# Mutating a minibinder against phosphopantetheine adenylyltransferase

The starting design is a 65-residue, four-helix minibinder modelled against bacterial phosphopantetheine adenylyltransferase.

Target sequence: MDKVIYPGTFDPITRGHEDLIQRASRLFDQVVVAVAANSGKSPCFSLEERVEMARAVLAEYANVEVTGFSGLLMEFTRQQQAHVIVRGLRAVSDFEYEFQLAGMNRSLYPDVETIFLTPSEQYMFISATIVREIARLGGDASKFVHPLVAERLYEKRKK

Starting binder sequence: GFTYRDVFRRLYNEHGLMDMIKLKNPKVMKALAVLNNHLEGGDDDSEEEVEELYEEIVKVFKEAR

This is the structural model for those sequences.
């Protein structure tokens, strides 16, 4: 049984995330989208909000589940009885970080493997950081996120 | 500015992160869990807050040696 962990912040989930999760869902028997608890002071959305949005967006995929986690990703991965981490690799500038991170993860959990998926060309430059900045500046992020997420960004800004 | 990815890179390149993991010291592992949560979470903390975490982890690494 091929169960993989796709970790991230998902603040919020973007069309780029959806693309990679869909592709992972076609490659593996089960995908656990692991939403990191953020101990920072000012996330755009709470952990519960991020998990809720991701579940709503990904509900169409029968083999995708969404779970919040805190602490070491490798401890969560072990608890899930998973041995594969899937990450998106969007730019060459991220490669050194991702390579070193994968090495650390293997030292923490020797049975783990890290697999990288590259985004579809149309989603290559979409990130949650860019989405949050567009929304913060009063712009329209609807091209970069699911309509449910766009609605939540609009509602968050009105408060 | 100075980010949690920068903290990780410095610990890896300058403070022997991989050797420190091999020690299996509980304080080191706890500090790494905090860092890992920030790496997988968000990037909203101020540069000062990020530097505070970096200095705390370096202190933990030095004391564990």
């Amino acid at each position: 049984m091929d169960k993989v962990i796709y970790p991230g912040t998902f603040d919020p989930i973007t069309r780029g995330h959806e693309d990679l999760i869909q592709r992972a869902s076609r490659l593996f028997d089960q995908v656990v989208v692991a939403v990191a608890a953020n101990s920072g002071k000012s996330p755009c959305f709470s952990l519960e909000e991020r998990v809720e949005m991701a579940r709503a967006v990904l509900a169409e995929y029968a083999n995708v589940e969404v779970t919040g986690f805190s602490g070491l990703l490798m401890e969560f991965t072990r608890q899930q009885q998973a041995h594969v981490i899937v990450r998106g690799l969007r730019a060459v500038s991220d490669f050194e970080y991702e390579f070193q991170l994968a090495g650390m993860n293997r030292s923490l959990y020797p049975d783990v493997e890290t697999i990288f998926l590259t985004p579809s060309e149309q989603y290559m430059f979409i990130s949650a950081t860019i989405v949050r900045e567009i929304a913060r500046l009063g712009g329209d992020a609807s091209k970069f996120v699911h309509p449910l997420v766009a609605e939540r960004l609009y509602e968050k800004r009105k408060k | 500015g100075f980010t949690y990815r920068d903290v990780f890179r410095r610990l890896y390149n300058e403070h022997g992160l991989m050797d420190m993991i091999k020690l299996k010291n509980p304080k080191v592992m706890k500090a790494l869990a905090v860092l890992n949560n920030h790496l997988e979470g968000g990037d909203d903390d101020s540069e000062e807050e990020v530097e505070e975490l970096y200095e705390e982890i370096v202190k933990v690494f030095k004391e564990a040696r």

Binder helices 1 and 2 lie against the target helix that runs through Tyr97, Met104 and Leu108. Helix 3 reaches the target's Gly71–Leu73 stretch and sets binder Glu40 between target Pro7 and Arg87. All structures here, and all verdicts on whether binding rises, falls or holds, are computed rather than measured. Each mutant is made from, and compared with, the best design so far, called the parent sequence.

1. Does p.Leu39Lys favour or disfavour binding? It is predicted to disfavour it strongly. Leu39, on helix 3, rests against target Tyr97, whereas the mutant cannot be placed reliably. A charged side chain probably suits this aromatic surface poorly.

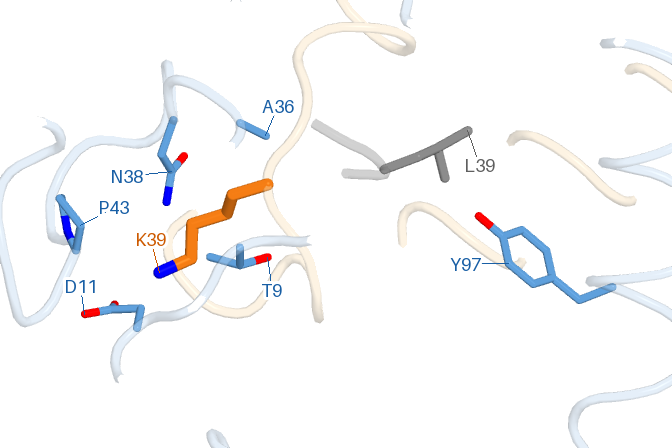
The p.Leu39Lys mutation is overlaid on the parent's pose near target Asn38 and Tyr97, with the old side chain gray, the new one orange and target residues blue. Each close-up shows one of several predicted models, with close polar atoms joined by dashes; only those that persist from model to model count as bonds in the text.

2. What is the predicted binding consequence of p.Gly41Ala with p.Asp44Glu? A large improvement, and this becomes the parent sequence. On helix 3, position 41 trades a backbone hydrogen bond to target Thr9 for packing against target Asn38, while loop position 44 only grazes the target either way. Alanine may help by adding surface and steadying the helix, but neither mutation is tested alone.

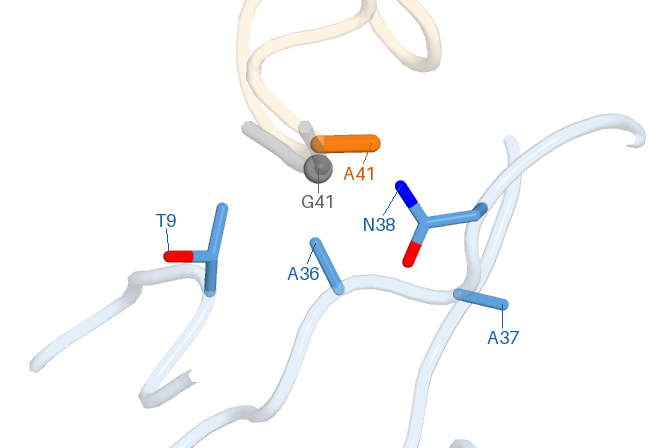
The p.Gly41Ala site is shown with target Thr9, Ala36, Ala37 and Asn38.

3. Is p.Ala33Ile helpful, harmful or neutral? Very harmful to predicted binding. Ala33, on helix 3, fits against target Gly71 and Leu72; isoleucine keeps only Leu72. Binder Asn36 and Asn37 also lose hydrogen bonds to the nearby target backbone, suggesting that the branched side chain pushes the helix away.

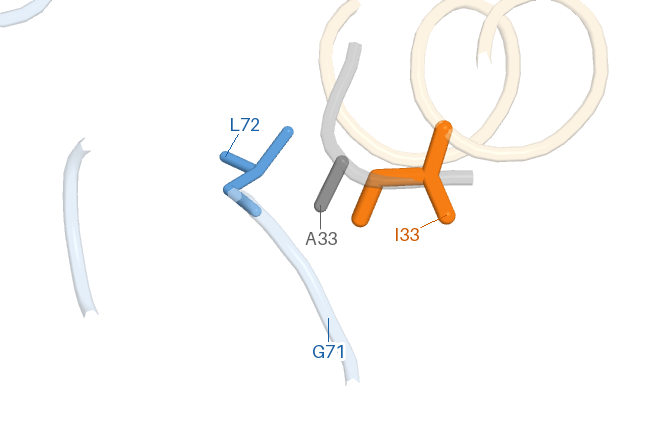
The p.Ala33Ile site is shown with target Gly71 and Leu72.

4. Would p.Glu40Ile hurt the binder's grip? Yes, it is expected to weaken it greatly. Isoleucine touches target Pro7 and Leu73, but the salt bridge to target Arg87 gives way to a backbone hydrogen bond. Binder Asn36 also leaves the target's Leu73 backbone for Asn105. Either the lost charge pair or this rearrangement could be responsible.

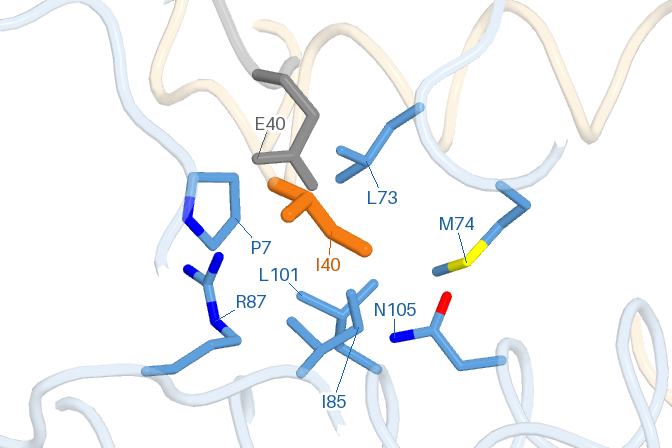
The p.Glu40Ile site is shown with target Pro7, Leu73 and Arg87.

5. Do p.Phe8Tyr, p.Ile21Val, p.Leu39Lys and p.Asp45Glu together favour binding? No, they are predicted to disfavour it heavily, and no dependable pose emerges. In the parent, Phe8 nestles among target Tyr97, Gln100, Leu101 and Met104, Ile21 meets target Ser107 and Leu108, and Asp45 is peripheral. Lys39 was damaging alone and may be explanation enough, so the others cannot be judged.

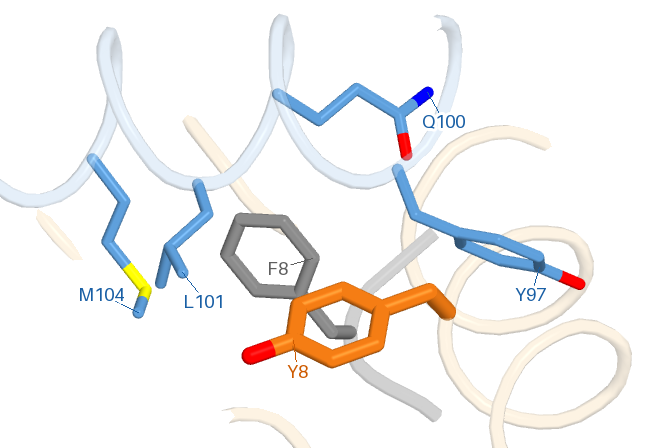
The p.Phe8Tyr site is shown with target Tyr97, Gln100, Leu101 and Met104.

6. What follows from p.Tyr12Gln, p.Leu32Ile, p.Asn36Tyr and p.Asp45His? A steep decline in predicted binding, with the binder's placement left uncertain. Parent Tyr12 leans on target Gln100 and Asn36 hydrogen-bonds to the target's Leu73 backbone, while Leu32 and Asp45 make only glancing contact. A tyrosine at 36 might crowd the interface, though the cause is not isolated.

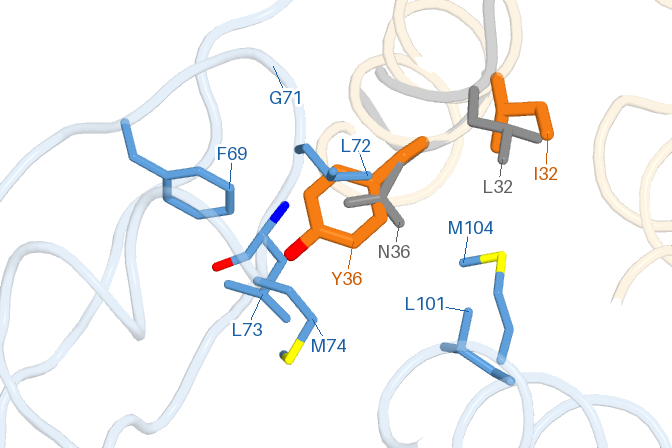
The p.Asn36Tyr and p.Leu32Ile mutations are overlaid on the parent's pose near target Leu72, Leu73 and Met104.

7. Do p.Leu17Phe and p.Asn37Thr help or hurt? They hurt modelled binding badly, leaving no trustworthy pose. Leu17, on helix 2, touches target Met104, and Asn37 hydrogen-bonds to the backbone of target Ala37 and Gly71. Threonine may be too short to make those bonds, or phenylalanine too bulky for its site.

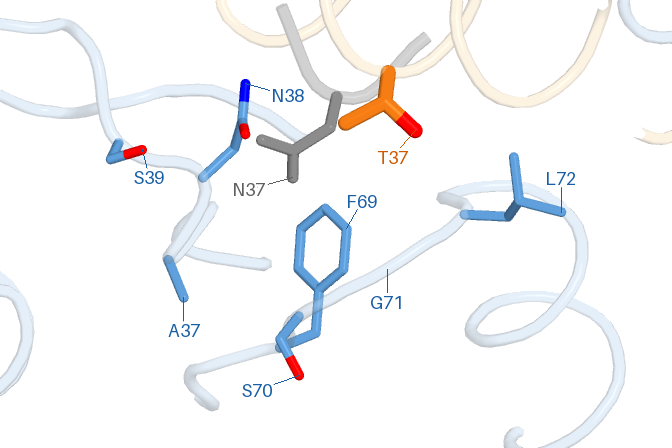
The p.Asn37Thr site is shown with target Ala37, Gly71 and Leu72.

8. Would p.Gly1Ser, p.Ile21Leu, p.Glu40Ile and p.Ala41Leu loosen the grip? No, they are predicted to improve it, and all four enter the parent sequence. The binder shifts, with Leu41 reaching target Gly8, Ala36 and Phe69 where alanine met Asn38. Leu21 adds target Met104 to its contacts, binder Leu32 settles onto target Met104 and Leu108, and Ser1 makes no lasting contact. Ile40 again gives up the salt bridge. Since it was harmful alone, its companions or the new pose presumably compensate.

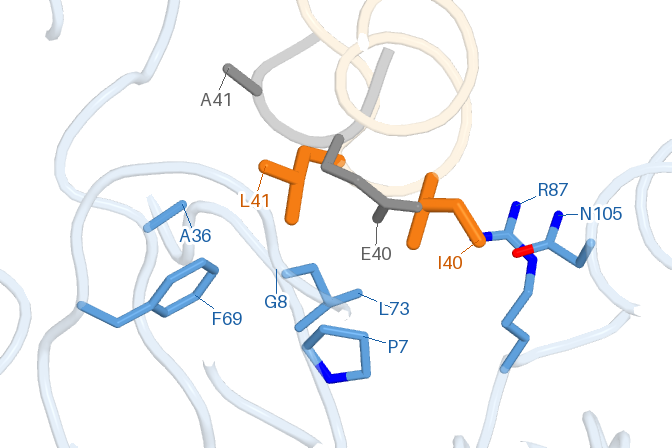
The p.Glu40Ile and p.Ala41Leu sites are shown with target Gly8, Ala36, Phe69, Leu73 and Arg87.

9. Do p.Asn37Phe and p.Ile40Leu favour or disfavour binding? They strongly disfavour it, by prediction. Both touch more of the target, with Leu40 adding target Ile85 and Leu101. However, the Phe37 ring cannot replace asparagine's hydrogen bonds to the backbone of target Gly71 and Leu73. Covering those polar groups without bonding to them may cost more than the packing returns.

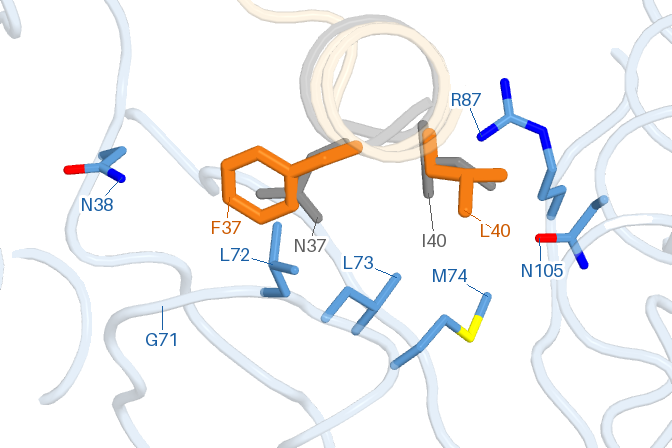
The p.Ile40Leu and p.Asn37Phe sites are shown with target Gly71, Leu72, Leu73 and Arg87.

10. What is the consequence of p.Phe8Arg with p.Met29Arg? A large decline in computed binding. Arg8 hydrogen-bonds to target Gln100 but abandons Leu101 and Met104, and Arg29 adds bonds to the backbone of target Ser107 and Leu108. Binder Tyr12, Leu17 and Met18 lose packing too. The new polar bonds seem a poor exchange for a snug nonpolar face.

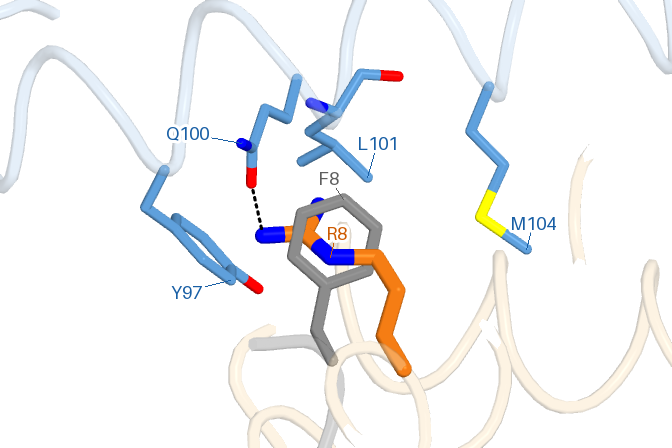
The p.Phe8Arg site is shown with target Tyr97, Gln100, Leu101 and Met104.

11. Does p.Asn36Ser help, hurt or do neither? It helps predicted binding and joins the parent sequence. Asn36 by now hydrogen-bonds to target Asn105 and presses on Met104 and Leu108; serine keeps just the bond. A smaller polar group probably satisfies the same partner with less crowding.

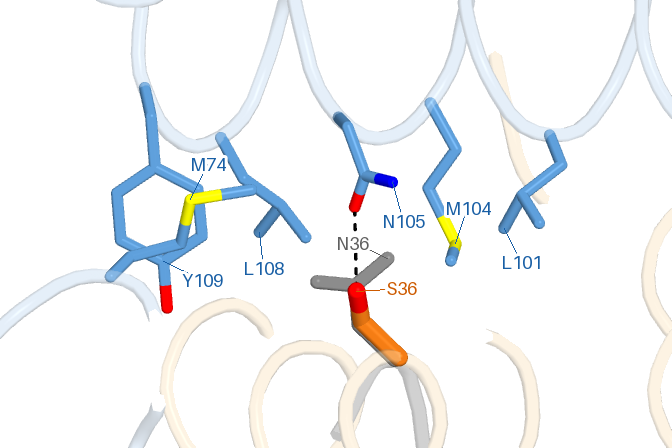
The p.Asn36Ser site is shown with target Met104, Asn105 and Leu108.

12. Would p.Glu49Gln hurt the grip? No, binding is expected to hold about steady, and the parent sequence stays. Glu49, on helix 4, pairs with target Lys41 in the starting design, but neither it nor glutamine has a persistent partner now, so the charge appears dispensable.

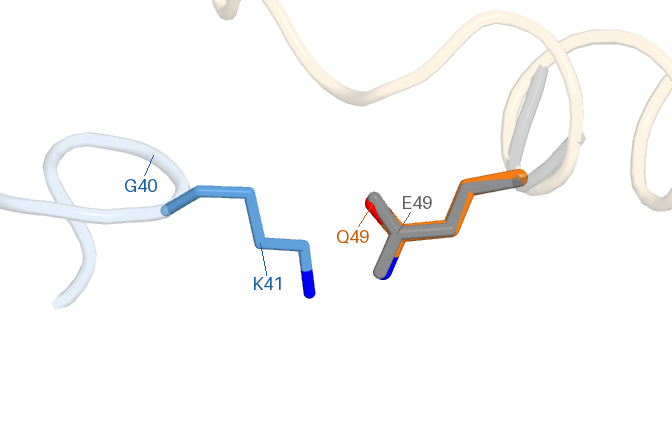
The p.Glu49Gln site is shown with target Gly40 and Lys41.

13. Do p.Met29Leu, p.Leu39Phe, p.Leu41Phe and p.Glu44Arg favour binding? No, they are computed to disfavour it sharply. Positions 29 and 39 keep their partners and Phe41 spreads onto target Thr9, Phe69 and Leu73, but binder Phe8 loses target Tyr97. Arg44 forms a salt bridge with target Asp11 while approaching the like-charged target Arg132. Crowding by the rings and charge repulsion are both plausible causes.

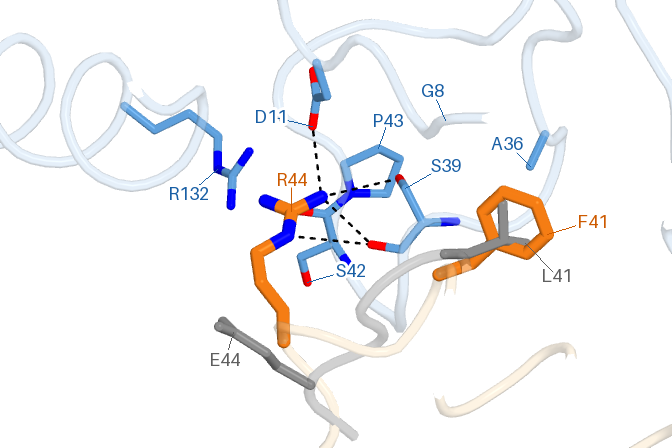
The p.Leu41Phe and p.Glu44Arg sites are shown with target Gly8, Asp11, Ala36 and Arg132.

14. What is predicted for binding with p.Arg5Gln, p.Ala33Thr, p.Leu39Ile and p.Leu41Val? Decline. Gln5, on helix 1, forfeits the salt bridge to target Asp94, Ile39 loses target Tyr97, and Val41 no longer reaches target Pro7 and Gly8. These losses apparently outweigh the gains, which include hydrogen bonds from Thr33 to target Tyr109 and from the Val41 backbone to target Thr9.

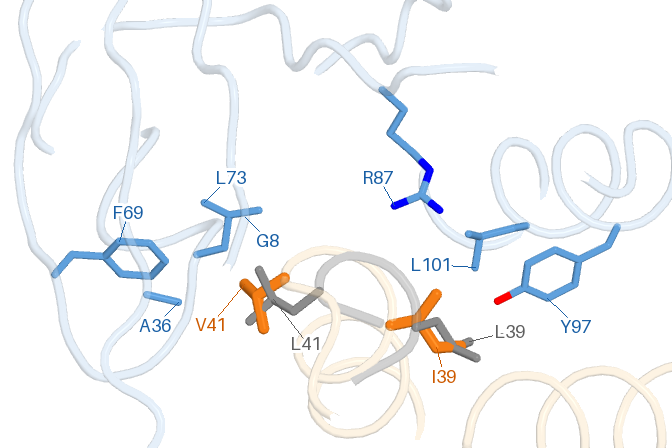
The p.Leu41Val and p.Leu39Ile sites are shown with target Gly8, Ala36, Tyr97 and Leu101.

15. Is p.Lys62Glu helpful, harmful or neutral? About neutral for predicted binding, so the parent sequence is kept. Neither residue engages the target from this spot on helix 4, which is probably why reversing the charge matters little.

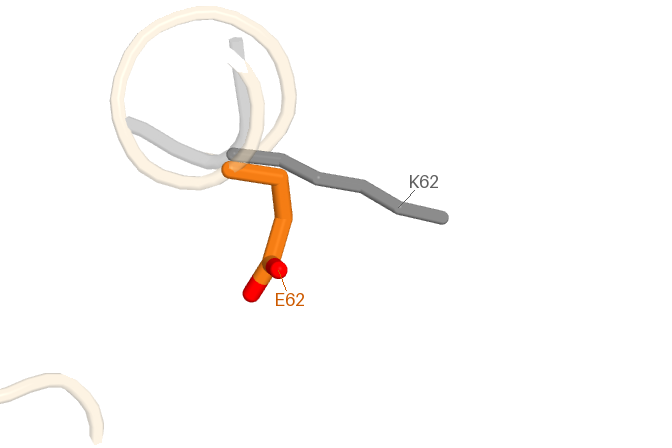
The p.Lys62Glu site is shown, with no target residue near enough to draw.

16. Would p.Ser36Gln with p.Glu44Leu hurt the grip? Yes, the pair is predicted to weaken it. Gln36 keeps the hydrogen bond to target Asn105 and adds contact with target Met74, Met104, Leu108 and Tyr109, while Leu44 merely brushes target Lys41. Renewed crowding at 36 would agree with mutant 11, though the second mutation may contribute.

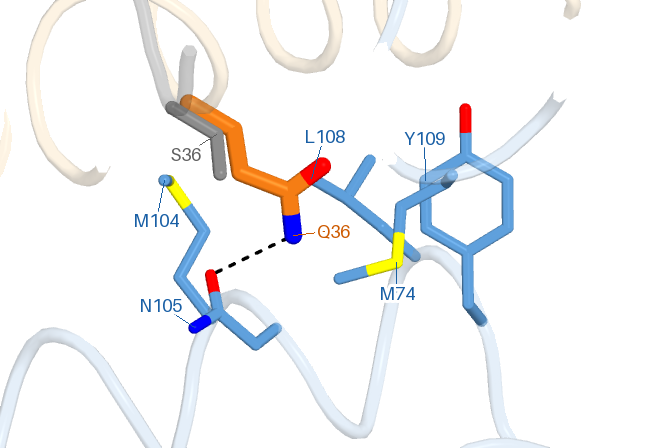
The p.Ser36Gln site is shown with target Met74, Met104, Asn105, Leu108 and Tyr109.

The best design overall is mutant 11, which has a confidently modelled interface and is predicted to bind far better than the start. Relative to the starting design, it carries p.Gly1Ser, p.Ile21Leu, p.Asn36Ser, p.Glu40Ile, p.Gly41Leu and p.Asp44Glu.

Final binder sequence: SFTYRDVFRRLYNEHGLMDMLKLKNPKVMKALAVLSNHLILGDEDSEEEVEELYEEIVKVFKEAR

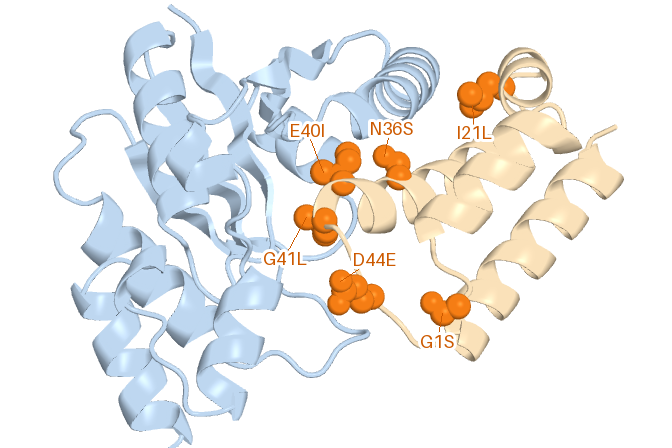
The final complex is shown with the target pale blue, the binder pale orange and side chains that differ from the start as orange spheres.

Against this target, the predictions favour a largely nonpolar face along the helix from target Tyr97 to Leu108, supplied by binder Phe8, Tyr12, Leu17, Met18, Leu21, Met29, Leu32 and Leu39. At its edge, binder Arg5 pairs with target Asp94. On helix 3, they favour a small residue at 33, a short hydrogen-bonding one at 36 for target Asn105, and asparagine at 37 for the target backbone. Aliphatic Ile40 and Leu41 suit the patch around target Pro7, although they arrive as part of a group and Ile40 alone is harmful.

The predictions argue against lysine at 39 and branched bulk at 33. Less certainly, because the mutations come in combination, they also discourage arginine in the nonpolar face, large residues at 36, replacing Asn37, and exchanging the leucines at 39 and 41 for aromatic or β-branched residues. Charge changes at 49 and 62 make little difference, and extra contacts do not by themselves improve predicted binding.